A phenylalanine near the end of a helix sits at the centre of this site on bacterial bis(5'-nucleosyl)-tetraphosphatase (symmetrical), with a loop and several charged helical residues around it. The binder is a nanobody (VHH) of 117 residues. All structures and binding outcomes here come from a structure prediction model, and none is measured in an assay.

Target sequence: MATYLIGDVHGCYDELIALLHQVEFTPGSDTLWLTGDLVARGPGSLEVLRYVKSLGDCVRLVLGNHDLHLLAVFAGISRNKPKDRLTPLLEAPDADELLNWLRRQPLLQVDEEKKLVMAHAGITPQWDLQTAKDWRARC

Starting nanobody: QVQLAESGGGLVQPGGSLRLSCSASGGTSRILRMGWYRQAPGKQRELVASIYLRLEGSTNYADSVKGRFTISRDNVEKRVYLEMNNLKPEDTAVYYCNAYTASGDYWGQGTQVTVSS

The predicted pose of the binder on its target:
Amino acid sequence: MATYLIGDVHGCYDELIALLHQVEFTPGSDTLWLTGDLVARGPGSLEVLRYVKSLGDCVRLVLGNHDLHLLAVFAGISRNKPKDRLTPLLEAPDADELLNWLRRQPLLQVDEEKKLVMAHAGITPQWDLQTAKDWRARC
Amino acid sequence: QVQLAESGGGLVQPGGSLRLSCSASGGTSRILRMGWYRQAPGKQRELVASIYLRLEGSTNYADSVKGRFTISRDNVEKRVYLEMNNLKPEDTAVYYCNAYTASGDYWGQGTQVTVSS
């Protein structure tokens, strides 16, 4: 039973899956903490959201700046930036379902037993960090 | 590509009412927001009202029209309306329907609204 900490996925789906396979991440036994910015820049933002949502209670997530930007674009409030590569996600048949799920995710996560506080800016130094592997997907 | 068609413009006396309609066709499932803009002679095009179609969408109005204009939609046909009440001479303009998508904006041809005694 392990806790993995991954930051700044930025739409790098293939790299995320390869890392989770390499560390033998086991849904239902292991916990995944994602520090936000799941989407934008990389080519697989749609696939990342679909995968992370499918993990259910195995994942702890906070929203990052690019996740919030995606929500603002989908709401029609902000302009889409083509270099963020969000258009396939914004136009997907399940976009409403995925983004309604995403917008309910918190800006802060707390685990009282592990003494962890997670926000997109980092883990608060007030609490002891258990075992976690900090990793960033690059694509 | 999204195509937009406006109707309902015309000549009306001050204090009168008009209802504009905009119908959208072609790829309408990708529309994130629809709205009305207006352009008077010699002025820049300005936002009048927006209706946000995704998530728990809402409406937005220019200060100059709040309380007088109402934007609404027909979910079935991807049609939006602008109910304009208590019209004033300064509301005289060409009114354009707009649709915003992830790939860009689409515009109608415009419909003239003239408020004159």

Numbering is sequential along each chain and follows no antibody scheme. At the start, the binder's Leu32, Arg54 and Leu55 gather around that phenylalanine, target Phe74. The binder's CDR2 also reaches target Asp96 and Arg103, while CDR3 meets the target loop from Gly76 to Asn80 and the helix bearing Leu90 and Glu91. Each candidate is made from, and compared with, the baseline, meaning the best design so far.

The first candidate has threonine in place of Ser58, a CDR2 residue with no lasting target contact. For this mutation, predicted binding to the target is far lower. The model cannot place the nanobody reliably, so contacts offer no explanation. The starting design remains the baseline.

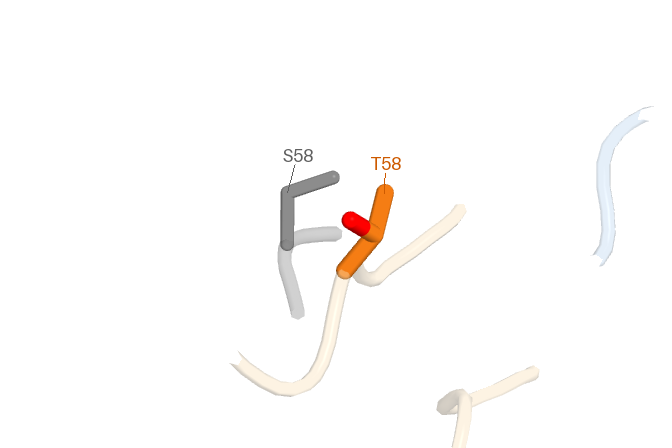
Threonine in place of binder Ser58, with the old side chain gray and the new one orange; target residues, blue in close-ups, are too distant to appear here. These views use one predicted model apiece and draw its polar contacts as dashes; some don't hold up in repeat predictions, and the text doesn't count them.

Glycine in place of Tyr52 removes a CDR2 ring that rests on target Gly76 and Ile77. Predicted binding goes up, and Gly52 joins the baseline. The glycine only grazes target Ala75, but binder Arg33 now lies against target Gly76, and binder Ala102 against target Thr87. Losing the ring, or gaining backbone freedom, may let the neighbouring loops settle more closely on the target.

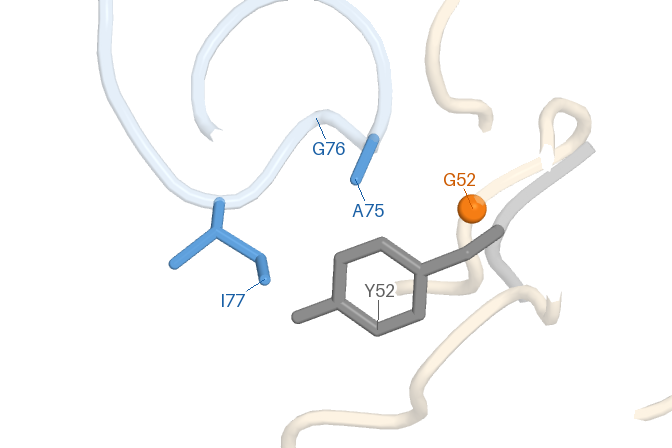
Glycine in place of binder Tyr52, with target Ala75, Gly76 and Ile77.

In CDR1, asparagine in place of Leu32 changes a side chain that sits against target Val73 and Phe74. Modelled affinity for the target worsens. Asn32 still touches Phe74 and hydrogen bonds to its backbone, but loses Val73, and the salt bridge from binder Arg30 to target Glu91 also goes. The new hydrogen bond probably does not repay the loss of leucine's close nonpolar fit. Leu32 stays.

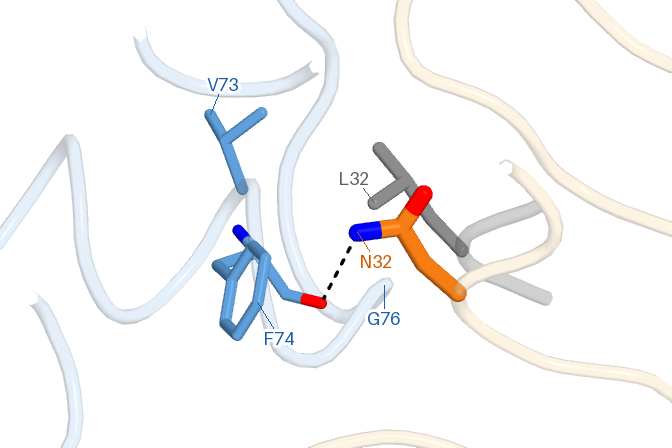
Asparagine in place of binder Leu32, with target Val73, Phe74 and Gly76.

Histidine in place of Leu32 offers a ring where the binder's leucine meets target Val73 and Phe74. Binding drops sharply, per the model, and the mutation is left out. His32 touches target Phe74 and Leu90 and hydrogen bonds to the Phe74 backbone, but no longer reaches Val73. A flat, polar ring seems a poor match for this patch, although the contacts do not explain the size of the drop.

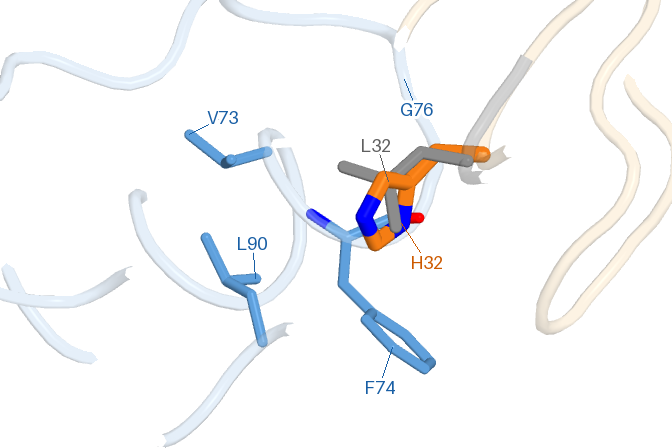
Histidine in place of binder Leu32, with target Val73, Phe74, Gly76 and Leu90.

Valine in place of Leu32 shortens the binder side chain facing target Val73 and Phe74 while keeping it nonpolar. For this candidate, computed binding is far lower. No dependable bound arrangement emerges. Valine may be too short to fill leucine's space, which would mean that hydrophobicity alone is insufficient here. The baseline is unchanged.

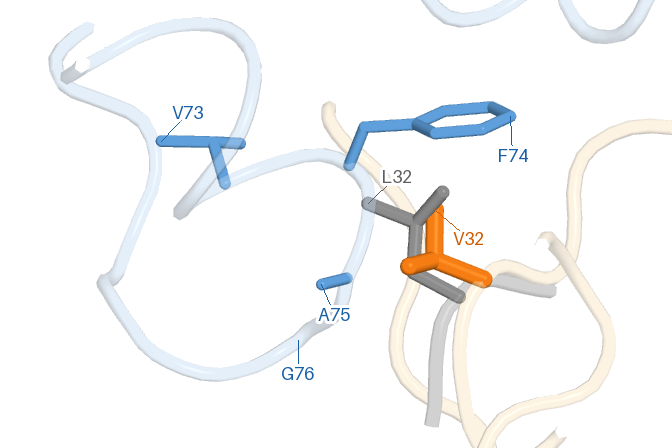
Valine in place of binder Leu32, with target Val73, Phe74, Ala75 and Gly76.

In CDR3, threonine in place of Tyr100 removes a ring that leans on target Arg79 and hydrogen bonds to the backbone of target Asn80. Predicted binding stays about where it was. Thr100 makes no persistent target contact, and binder Ser103 loses its hydrogen bond to target Glu91, while binder Arg33 gains one to the backbone of target Ala75. The tyrosine's contacts may be worth little on balance, but the baseline keeps it.

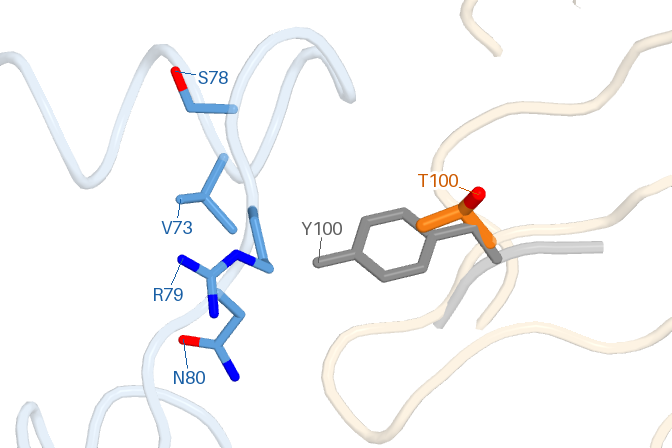
Threonine in place of binder Tyr100, with target Val73, Ser78, Arg79 and Asn80.

Alanine in place of Tyr100 cuts the same binder side chain, which engages target Arg79 and Asn80, back to a methyl group. Modelled affinity is roughly maintained. Ala100 just brushes Arg79, and the hydrogen bond from binder Ser103 to target Glu91 is again absent. Neither the ring nor that bond appears essential. With no gain, the mutation is not carried forward.

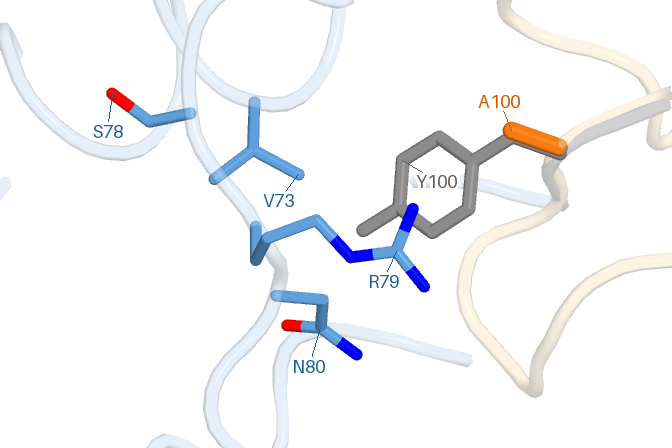
Alanine in place of binder Tyr100, with target Val73, Ser78, Arg79 and Asn80.

Arginine in place of Ala102 alters a CDR3 residue that nestles against target Thr87, Leu90 and Glu91 and hydrogen bonds through its backbone to target Asn80. Binding falls steeply, per the model. The nanobody's position becomes uncertain, so no salt bridge to Glu91 can be assumed. A long, charged side chain is probably hard to accommodate on this partly nonpolar surface. Ala102 stays.

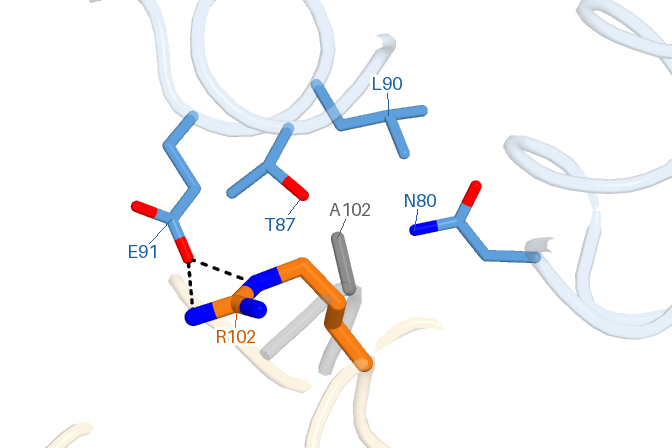
Arginine in place of binder Ala102, with target Asn80, Thr87, Leu90 and Glu91.

Glutamine in place of Leu32 puts a flexible amide at the CDR1 position that contacts target Val73 and Phe74. For glutamine, expected binding is far lower, and the baseline keeps leucine. The model settles on no trustworthy complex. A plausible reading is that glutamine supplies neither the shape nor the nonpolar surface of leucine.

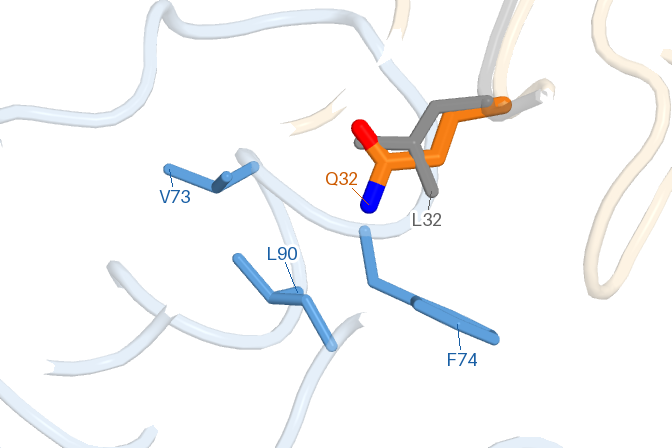
Glutamine in place of binder Leu32, with target Val73, Phe74 and Leu90.

Asparagine in place of Arg30 takes the charge from a CDR1 residue that lies along target Glu91 and forms a salt bridge with it. Predicted binding stays more or less put. Asn30 still touches Glu91 without the charge pairing, and binder Arg33 gains a hydrogen bond to the backbone of target Ala75. The bridge may add little, as is common where water competes for both charges. Arg30 is retained.

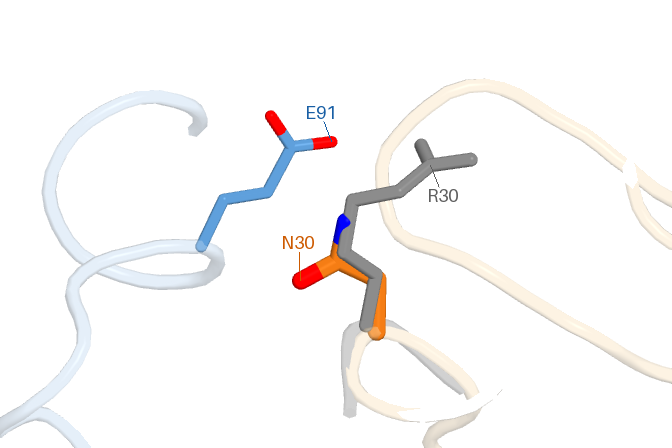
Asparagine in place of binder Arg30, with target Glu91.

Aspartate in place of Thr101 adds a negative charge at a CDR3 position that only skims target Glu91. Computed affinity is essentially maintained. Asp101 has no regular target contact. Binder Tyr100 shifts its hydrogen bond from the backbone of target Asn80 to that of Gly76, and binder Ser103 lets go of Glu91. The aspartate is probably too peripheral for its charge to matter much, and it is not adopted.

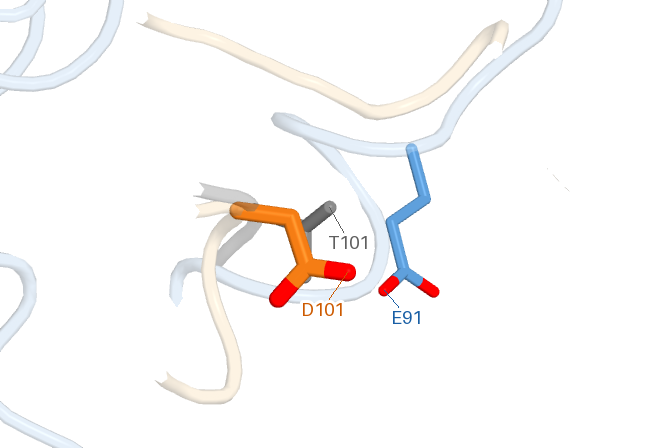
Aspartate in place of binder Thr101, with target Glu91.

Leucine in place of Thr101 brings a larger, nonpolar group to the binder's glancing contact with target Glu91. Binding holds about steady, per the model. Leu101 touches Glu91 just as lightly, and the other contacts are unchanged, which suggests that this side chain contributes little to the interface. Thr101 remains.

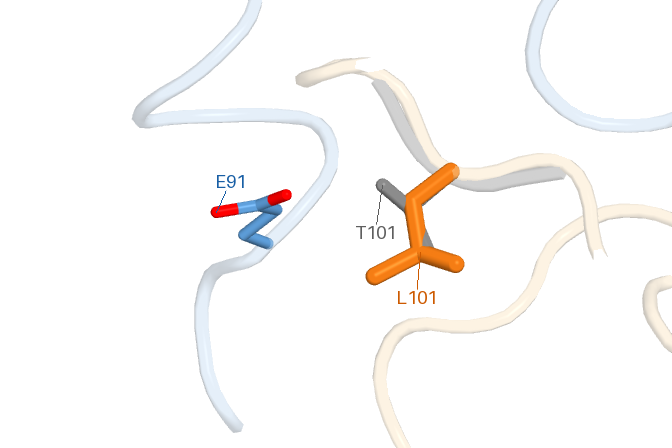
Leucine in place of binder Thr101, with target Glu91.

Asparagine in place of Ala102 sets an amide where the binder's methyl meets target Thr87, Leu90 and Glu91. For this mutation, predicted binding is lower. Asn102 hydrogen bonds to target Asn80 and Thr87 but gives up alanine's packing, and binder Tyr100 loses its hold on target Arg79 and Asn80. An amide must shed water to make such bonds, so they may be a poor exchange for nonpolar contact with Leu90. Alanine is kept.

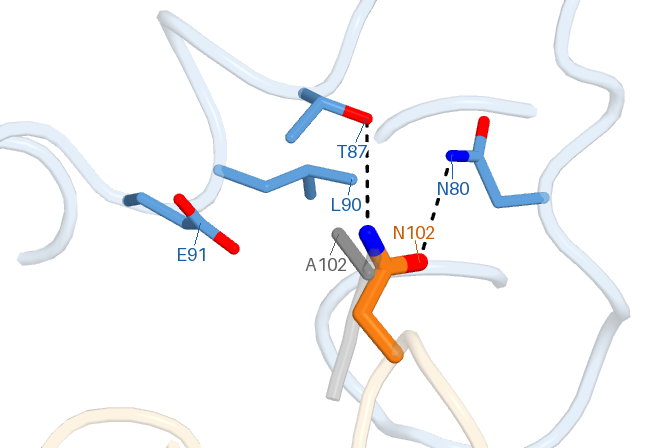
Asparagine in place of binder Ala102, with target Asn80, Thr87, Leu90 and Glu91.

Isoleucine in place of Leu32 moves the branch point of the binder side chain that rests on target Val73 and Phe74. Modelled affinity worsens, and leucine stays. Ile32 keeps Phe74 but loses Val73, with no contact changes elsewhere. Because the two isomers are alike in size and hydrophobicity, the likely difference is shape: leucine branches farther from the backbone and can span both target residues.

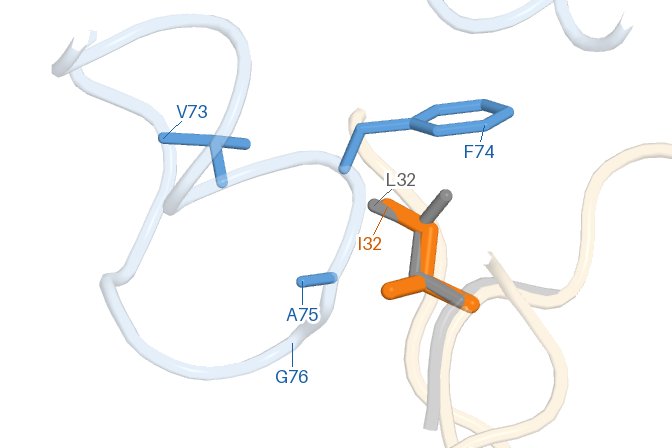
Isoleucine in place of binder Leu32, with target Val73, Phe74, Ala75 and Gly76.

Leucine in place of Ala102 enlarges the binder's nonpolar group beside target Thr87, Leu90 and Glu91. Predicted binding hardly moves, so the baseline stands. Leu102 keeps contact with Leu90 and Glu91, though not with Thr87 or target Asn80. Binder Tyr100 loses target Arg79 and Asn80, while binder Arg33 picks up target Ala75 and Ile77. The position apparently accepts some added bulk if it is nonpolar and still meets Leu90.

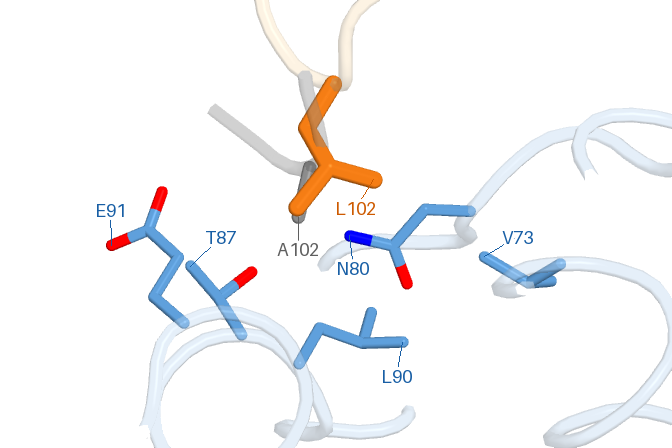
Leucine in place of binder Ala102, with target Val73, Asn80, Thr87, Leu90 and Glu91.

Leucine in place of Glu56 removes the CDR2 carboxylate that forms a salt bridge with target Arg103. Binding drops, per the model. Leu56 makes only faint contact with Arg103, and a new hydrogen bond from binder Arg33 to the backbone of target Ala75 does not make up the difference. This charge pair seems to contribute to the interface, and Glu56 stays.

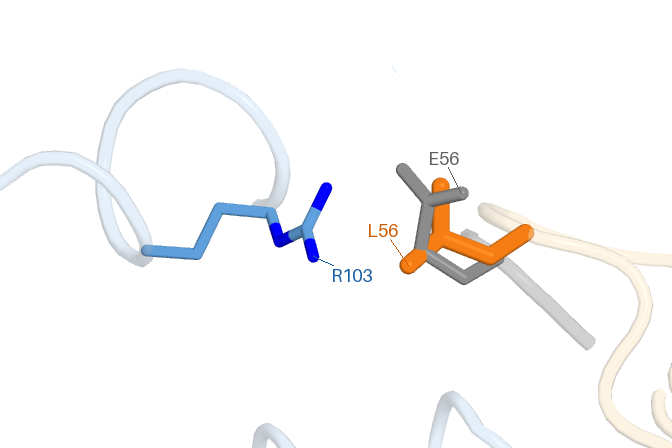
Leucine in place of binder Glu56, with target Arg103.

Phenylalanine in place of Leu55 enlarges a CDR2 side chain that touches target Phe74, Ala75 and Arg103. For this candidate, predicted binding to the target is higher, and it becomes the baseline. Phe55 keeps those contacts and extends to target Leu99 and Asn100, which leucine reaches in the starting design but not in the Gly52 baseline. The broader ring probably fills the space between the two target helices more completely.

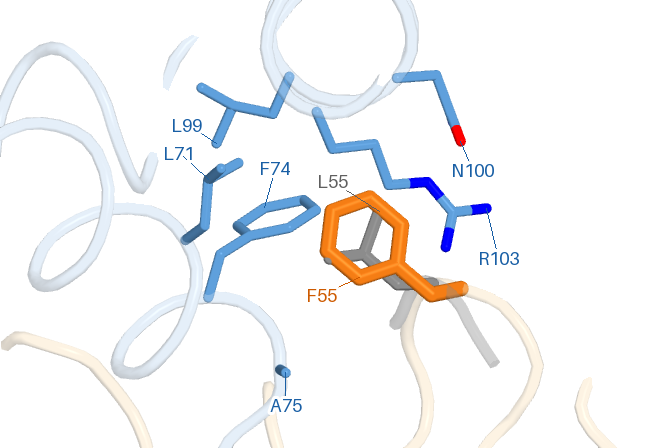
Phenylalanine in place of binder Leu55, with target Leu71, Phe74, Ala75, Leu99, Asn100 and Arg103.

The best design overall carries glycine in place of Tyr52 and phenylalanine in place of Leu55. Its predicted binding is far better than that of the starting nanobody, and its interface is modelled with confidence.

Final nanobody: QVQLAESGGGLVQPGGSLRLSCSASGGTSRILRMGWYRQAPGKQRELVASIGLRFEGSTNYADSVKGRFTISRDNVEKRVYLEMNNLKPEDTAVYYCNAYTASGDYWGQGTQVTVSS

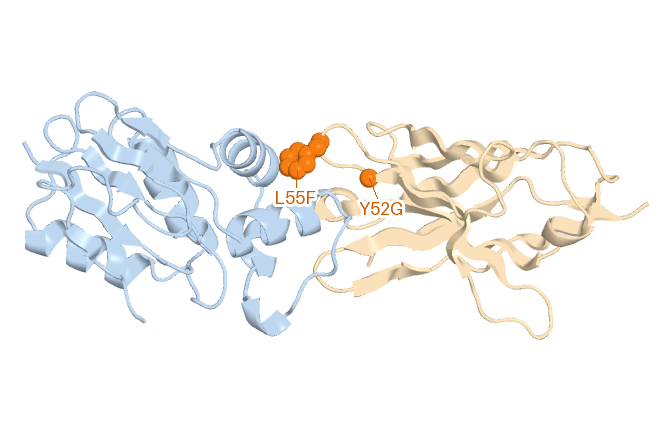
The whole final complex, with the target pale blue, the binder pale orange and the changed binder positions, Gly52 and Phe55, as orange spheres.

Against this target, the predictions favor a closely fitted nonpolar surface around target Phe74, carried by binder positions 32 and 55. Position 32 does best with leucine, which spans target Val73 and Phe74. Polar replacements and the beta-branched valine and isoleucine all lower predicted binding. Position 55 does better with phenylalanine than with leucine, reaching from target Phe74 across to Leu99, Asn100 and Arg103. At binder position 52, glycine is favored over tyrosine, even though it touches the target less.

Around this core, the predictions favor glutamate at binder position 56, opposite target Arg103, and a nonpolar residue at binder position 102, against target Leu90. Alanine or leucine serves there, while arginine and asparagine are best avoided. Binder positions 30, 100 and 101 tolerate the replacements tried. The salt bridges from binder Arg54 to target Asp96 and from binder Asp105 to target Arg79 appear in both the starting and final complexes, but no mutation tests their worth. At binder positions 32 and 102 alike, the predictions argue against trading a good nonpolar fit for extra hydrogen bonds.